# Fitting a helical minibinder to a DUF1330 protein

A tryptophan marked one end of the binding site on the DUF1330 domain-containing protein from Aquidulcibacter sp. From there the site ran across largely hydrophobic strands to loops near the C-terminus, and a 65-residue minibinder covered it with two helices. All structures and changes in binding described here were computed, not measured.

Target sequence: MFQQSFRADQAVLVLVEVLDVLDSETMRDYVAAIAPQMAEVGARNLTSGWHLHQGTTEAINMVVSYWPTAQTYLDWQASAAYRPWAEKRMRAARIRTHFLPVIEAAFAS

Starting binder: MERERLKIILAENEEILEIVYSLFDAYSSIGGKSERDKYHLELLKFAEKIFAGRIEKLEKEIEAN

Structure prediction before any mutation:
């Protein structure tokens, strides 16, 4: 897997493809648990109003979050607060993560 | 109540799609695109398909409720 290269001081969207949900209750708990952690660091879950549910469609197949810097995301990923939830998420769903630098439209083209 | 929840989710997905279009325009405007720029454009096309499709499904669900 190619590791994306990005500047640590650049804002990023983190796009998470949800390929399969193996344990929807754990995923529901995961989303609820990480919401305040993200808020503390200025991140926003742009799909926060909904998570995969037995009673809803399996159609939420991408979760998007905004991070004020790539370093903010990296620090959170390495944090003690997140780590046990990362382990739970890994068992509860199959995902693929993409990074998309937030750039401004103002280039010579 | 279910209708109102669906409308909140719809608004979230519409906001995401607006961001996707804005970034697609930005990446499309880059002169001399690198391989990384091309990857980001393909990712944005993929995201557009997902969120446009989800919006369509949500609109149908709202009409049904």
């Amino acid at each position: 897997m190619f590791q994306q290269s990005f500047r640590a001081d650049q804002a990023v969207l983190v796009l998470v493809e949800v390929l399969d949900v193996l344990d929807s209750e754990t995923m529901r708990d995961y989303v609820a648990a990480i919401a305040p952690q993200m808020a503390e660091v200025g991140a926003r879950n742009l799909t926060s109003g909904w998570h995969l549910h037995q009673g809803t469609t399996e159609a939420i197949n991408m979760v998007v979050s905004y991070w004020p810097t790539a370093q903010t995301y990296l620090d959170w990923q390495a944090s003690a607060a997140y780590r046990p939830w990362a382990e739970k998420r890994m068992r509860a769903a199959r995902i693929r993560t993409h990074f998309l630098p937030v750039i401004e439209a103002a280039f010579a083209s | 109540m279910e209708r109102e929840r669906l409308k909140i989710i719809l608004a979230e997905n519409e906001e995401i799609l607006e961001i996707v279009y804005s970034l697609f325009d930005a990446y499309s405007s880059i002169g001399g695109k690198s391989e990384r720029d091309k990857y980001h454009l393909e990712l944005l096309k993929f995201a557009e398909k997902i969120f446009a499709g989800r919006i369509e499904k949500l609109e149908k669900e709202i009409e049904a409720n």

Each variant carried replacements in the binder and was compared with the parent sequence, meaning the best design up to that point.

## 1. S29G and L43Q

Binder S29, in helix 1, grazed target F107, while L43, in helix 2, lay against target L15 and H98. Against the parent sequence, the variant was predicted to lose heavily on affinity. It could not be placed reliably on the target. Glycine can loosen a helix and glutamine brought an amide to a leucine contact, so either could have been responsible.

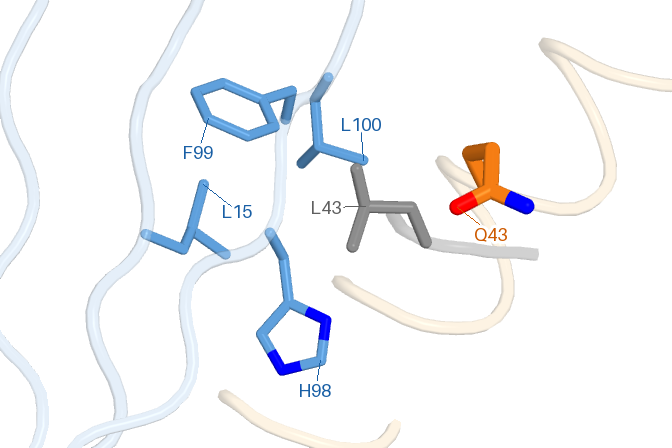
Binder L43Q beside target L15, H98 and L100, with the old side chain gray, the new one orange and target residues blue. The close-ups each come from a single predicted structure, whose polar contacts are dashed; a bond that most other predictions lack is treated as absent in the text.

## 2. L44S and R54S

In helix 2, L44 touched target L100, and R54 leaned on target W50 while hydrogen bonding to N61 and the M62 backbone. With both replaced, the modelled complex weakened greatly. No dependable binding mode emerged. Serine was probably too short to do either job, though the effects could not be separated.

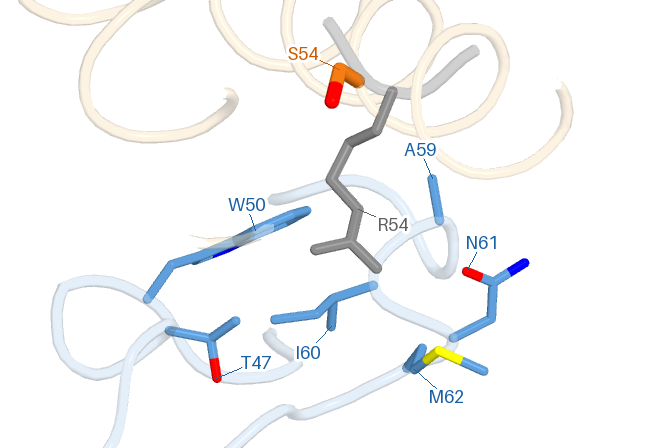
R54S laid onto the parent's pose, near target W50, N61 and M62.

## 3. A47E and K57E

Also in helix 2, A47 brushed target L15 and M62, and K57 had no lasting partner. The variant's predicted binding fell far short of the parent's. Its position on the target was uncertain. A carboxylate crowded against hydrophobic residues at 47 was one plausible cause, and repulsion between the new E57 and target E58 was another.

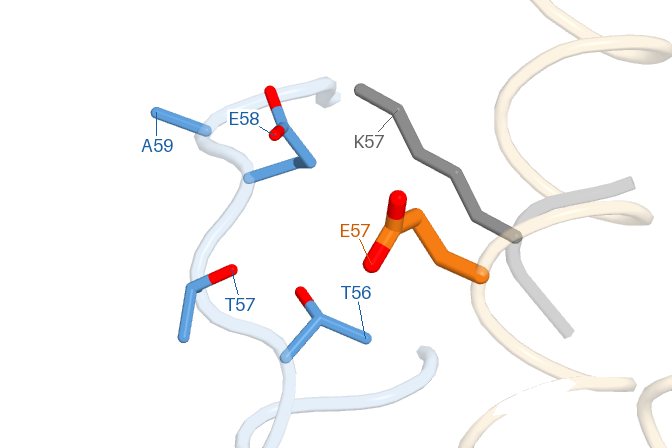
K57E beside target T56, T57, E58 and A59.

## 4. E12R and R54L

E12, in helix 1, rested on target T47 and hydrogen bonded to S48 and the G49 backbone; R54 held target W50, N61 and M62. The variant's engagement with the target likely faded sharply. No convincing complex was obtained. Arginine cannot accept hydrogen bonds as glutamate does, and a leucine side chain forms none, so both polar anchors may have gone together.

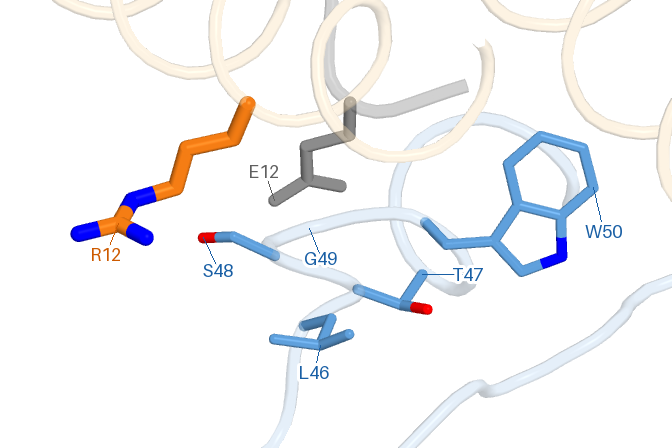
E12R beside the target stretch from L46 to W50.

## 5. F51V

The ring of F51, in helix 2, covered target T47, M62 and V64. Against the parent sequence, F51V lost a great deal of predicted affinity. This replacement alone left the binder without a trustworthy pose. Valine is hydrophobic too, so the patch appeared to need the size and shape of phenylalanine as well.

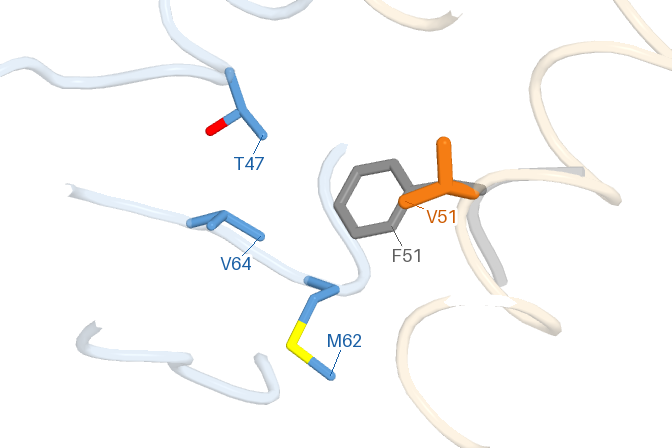
F51V facing target T47, M62 and V64.

## 6. Y27I and F51Y

Y27, in helix 1, lay over target L100 and I103 and hydrogen bonded to the P101 backbone; F51 sat on target T47, M62 and V64. Owing to this pair, the computed complex became far weaker. No reliable arrangement was found. Isoleucine gave up a ring and its hydroxyl, while tyrosine at 51 added a hydroxyl where there may have been no room or partner.

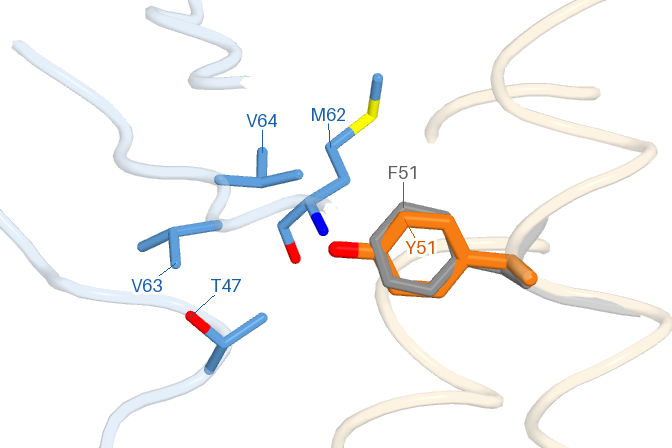
F51Y laid onto the parent's pose, near target T47, M62 and V64.

## 7. L43I

This variant exchanged L43, which touched target L15 and H98, for its isomer. Its predicted binding underperformed the parent sequence. I43 kept H98 but no longer reached L15. Binder E12 also moved, settling against target S48 while losing T47 and its bond to the G49 backbone. Branching closer to the main chain probably made isoleucine a poorer fit despite its equal size.

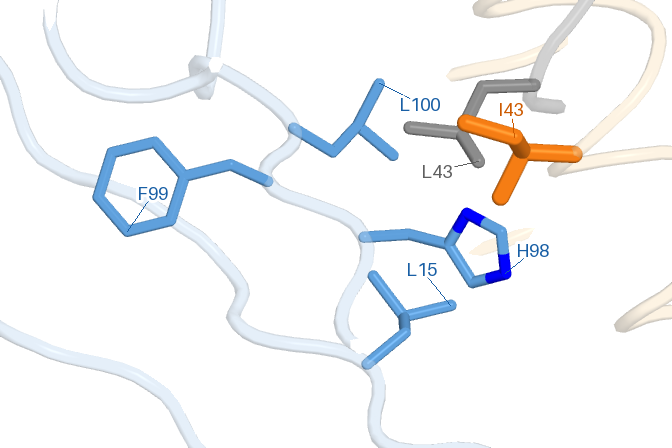
L43I beside target L15, H98, F99 and L100.

## 8. I9V and E12K

In helix 1, I9 met target G49 and W50, next to E12 and its contacts with target T47, S48 and G49. The variant's engagement was predicted to decline. The binder shifted: V9 met target H51 instead, and K12 only skimmed L46 and S48. Binder I19 picked up target F107, but R54 left W50. The lost glutamate hydrogen bonds were a likely cost, although the shorter valine may have contributed.

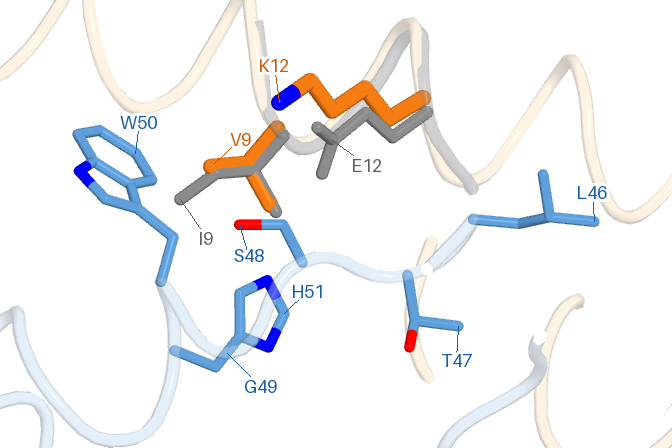
E12K and I9V along the target stretch from L46 to H51.

## 9. E12A and I30M

E12 bonded to target S48 and G49, whereas I30, in the binder's loop, only grazed target I103. Against the parent sequence, the variant lost badly on computed affinity. Its docking was unresolved. Removing the carboxylate seemed the likelier cause, in line with the other replacements of E12, but that residue was never changed alone.

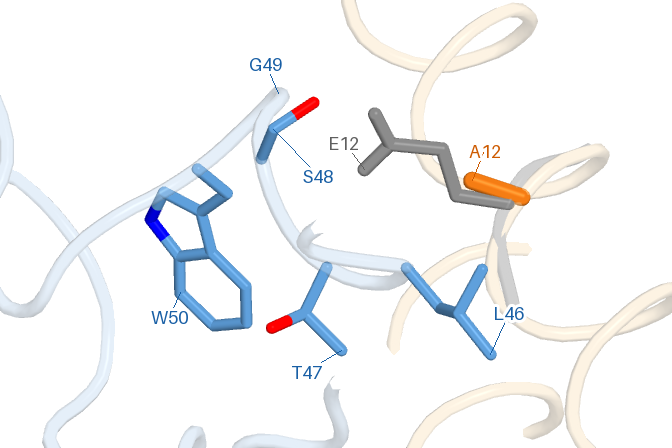
E12A laid onto the parent's pose, near target T47, S48 and G49.

## 10. F51L and R54Y

These helix 2 neighbours shared target M62, with F51 also touching T47 and V64, and R54 reaching W50 and N61. With both replaced, the modelled complex was greatly weakened. No credible pose remained. Leucine offered less surface than phenylalanine, and tyrosine lacked arginine's flexible, charged tip; either might have sufficed.

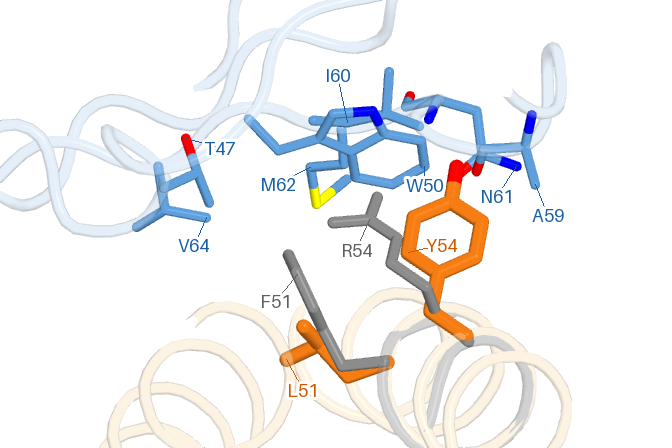
R54Y and F51L laid onto the parent's pose, near target T47, W50, N61, M62 and V64.

## 11. H40N

H40, in helix 2, sat against target L100 and P101. The H40N variant's predicted binding outperformed the parent's, and it became the new parent sequence. N40 touched only L100. Binder E12 exchanged its packing against target T47 for S48, and both I9 and R54 came away from target W50. These contacts did not explain the gain, though a smaller side chain may have fitted more easily beside P101.

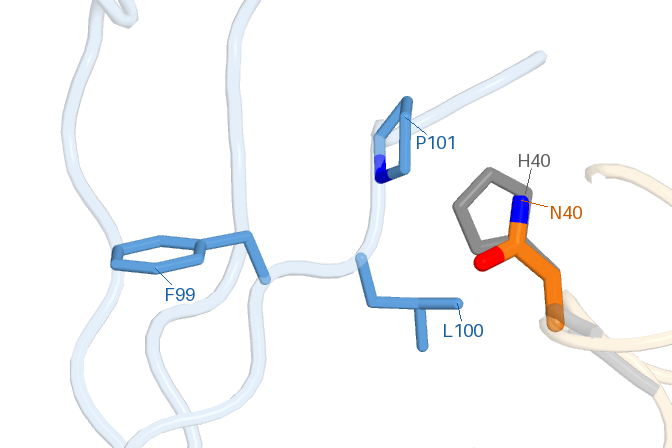
H40N beside target F99, L100 and P101.

## 12. L23T and F46W

L23, in helix 1, nestled among target L13, L100, V102 and I103, and F46, in helix 2, lay on target E17 and M62. The variant's engagement likely dropped steeply. T23 made only a glancing contact with target P101, while W46 kept both of its predecessor's partners. Binder I19 reached target L13, and E12 no longer rested against S48. The short threonine looked the likelier culprit, but a cost from the bulkier tryptophan could not be excluded.

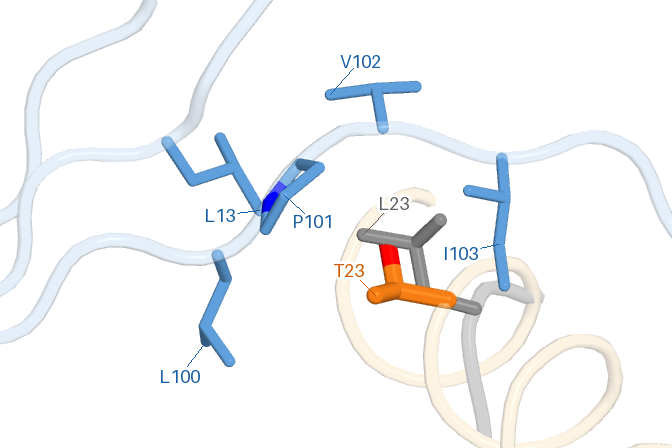
L23T facing target L13, L100, P101, V102 and I103.

## 13. F46V and R54F

F46 touched target E17 and M62, and in this parent R54 lay along target I60 and bonded to the M62 backbone. Against the parent sequence, the variant was predicted to lose much of its affinity. V46 scarcely reached M62, F54 turned to target H51, and binder E12 lost its packing against S48. Reduced coverage at 46 and the missing backbone bond at 54 probably both mattered.

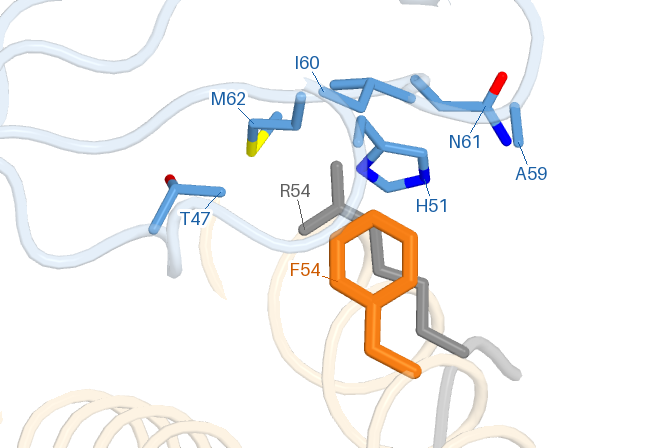
R54F near target H51, I60, N61 and M62.

## 14. I16V and L23Q

In helix 1, I16 touched target L46 and T47, and L23 touched target L13, L100, V102 and I103. Owing to this pair, the predicted complex strengthened, and both replacements were carried forward. V16 kept L46 and traded T47 for V64. Q23 gave up L13, held the other partners and hydrogen bonded to the I103 backbone, while binder S22 bonded to the backbone of target A106. Unlike threonine, glutamine seemed long enough to preserve the packing while adding a polar link, although V16 may have shared the credit.

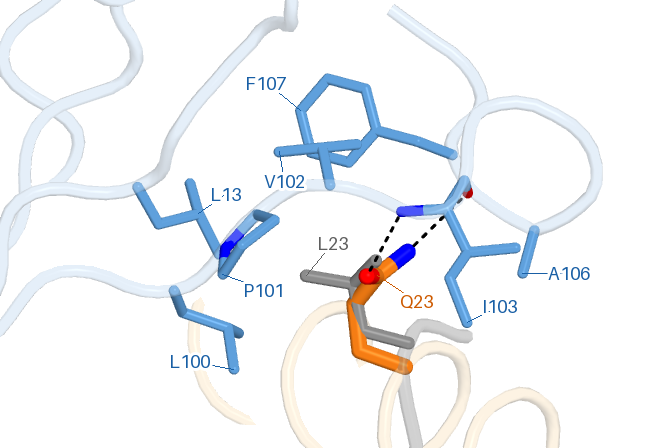
L23Q among target L13, L100, V102 and I103.

## 15. M1P and E56K

Neither M1, at the binder's N-terminus, nor E56, in helix 2, made steady contact with the target. The variant's computed binding surpassed the parent's, and it became the next parent sequence. P1 and K56 stayed clear of the target too. Binder I9 regained target W50 and E12 settled against L46 and T47, while V16 lost V64. Any benefit was presumably indirect, and the contacts did not reveal which replacement supplied it.

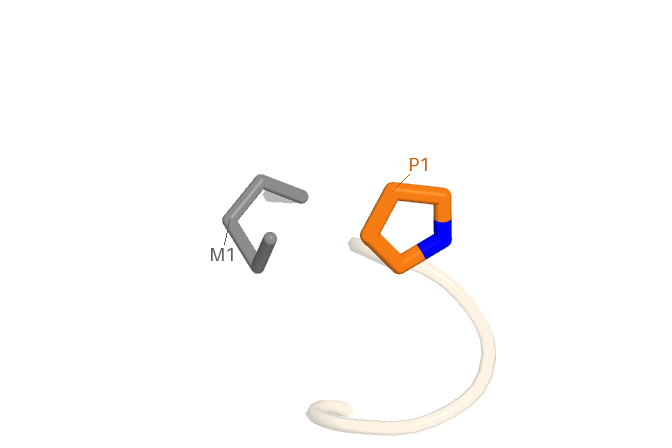
M1P, with no target residue close enough to be drawn.

## 16. R36S and R54K

In helix 2, R36 touched target S5 and bonded to the F99 backbone, and R54 once more held target W50, N61 and M62. The variant's engagement likely remained about steady, so the parent sequence was kept. S36 met target Q4 and bonded to the S5 backbone. K54 left W50 but preserved the bonds to N61 and the M62 backbone. Binder I9 lost target G49 and H53, and E12 lost L46. Lysine appeared to be a workable substitute as a long, positively charged donor.

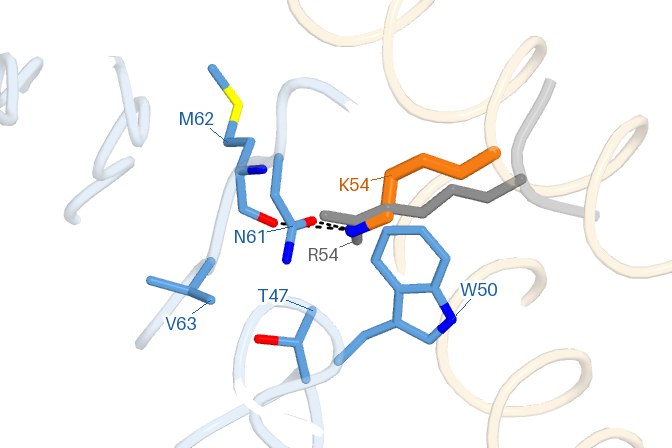
R54K beside target W50, N61 and M62.

## The final design

The best design was variant 15, carrying M1P, I16V, L23Q, H40N and E56K. It was predicted to bind far better than the starting sequence, with a confidently modelled interface.

Final binder: PERERLKIILAENEEVLEIVYSQFDAYSSIGGKSERDKYNLELLKFAEKIFAGRIKKLEKEIEAN

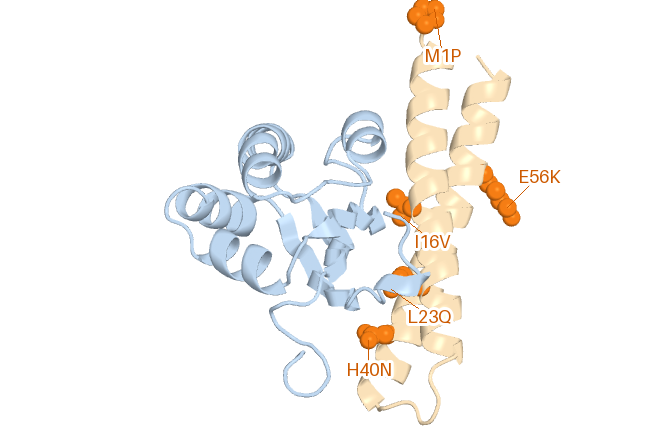
The final complex, with the target pale blue, the binder pale orange and side chains that differ from the start as orange spheres.

## What this target wants

The predictions favored closely fitted hydrophobic side chains over the target's strands: binder F51 on T47, M62 and V64, and binder L43 on L15, H98 and L100. These had the clearest evidence, since F51V and L43I each lowered predicted binding alone. Binder F46, L44 and Y27 extended the packing across target M62, L100 and I103, but were only changed in pairs.

Around that core, the models favored polar side chains able to reach the target's backbone: glutamate at binder position 12 for S48 and G49, arginine or lysine at 54 for M62, and glutamine at 23, introduced with V16, for I103. Asparagine was preferred to histidine at 40.

The predictions argued against shrinking or reshaping the core residues and, with the doubt that paired replacements leave, against removing the acid at 12, putting an uncharged residue at 54, shortening 23 to threonine or placing a charge at 47.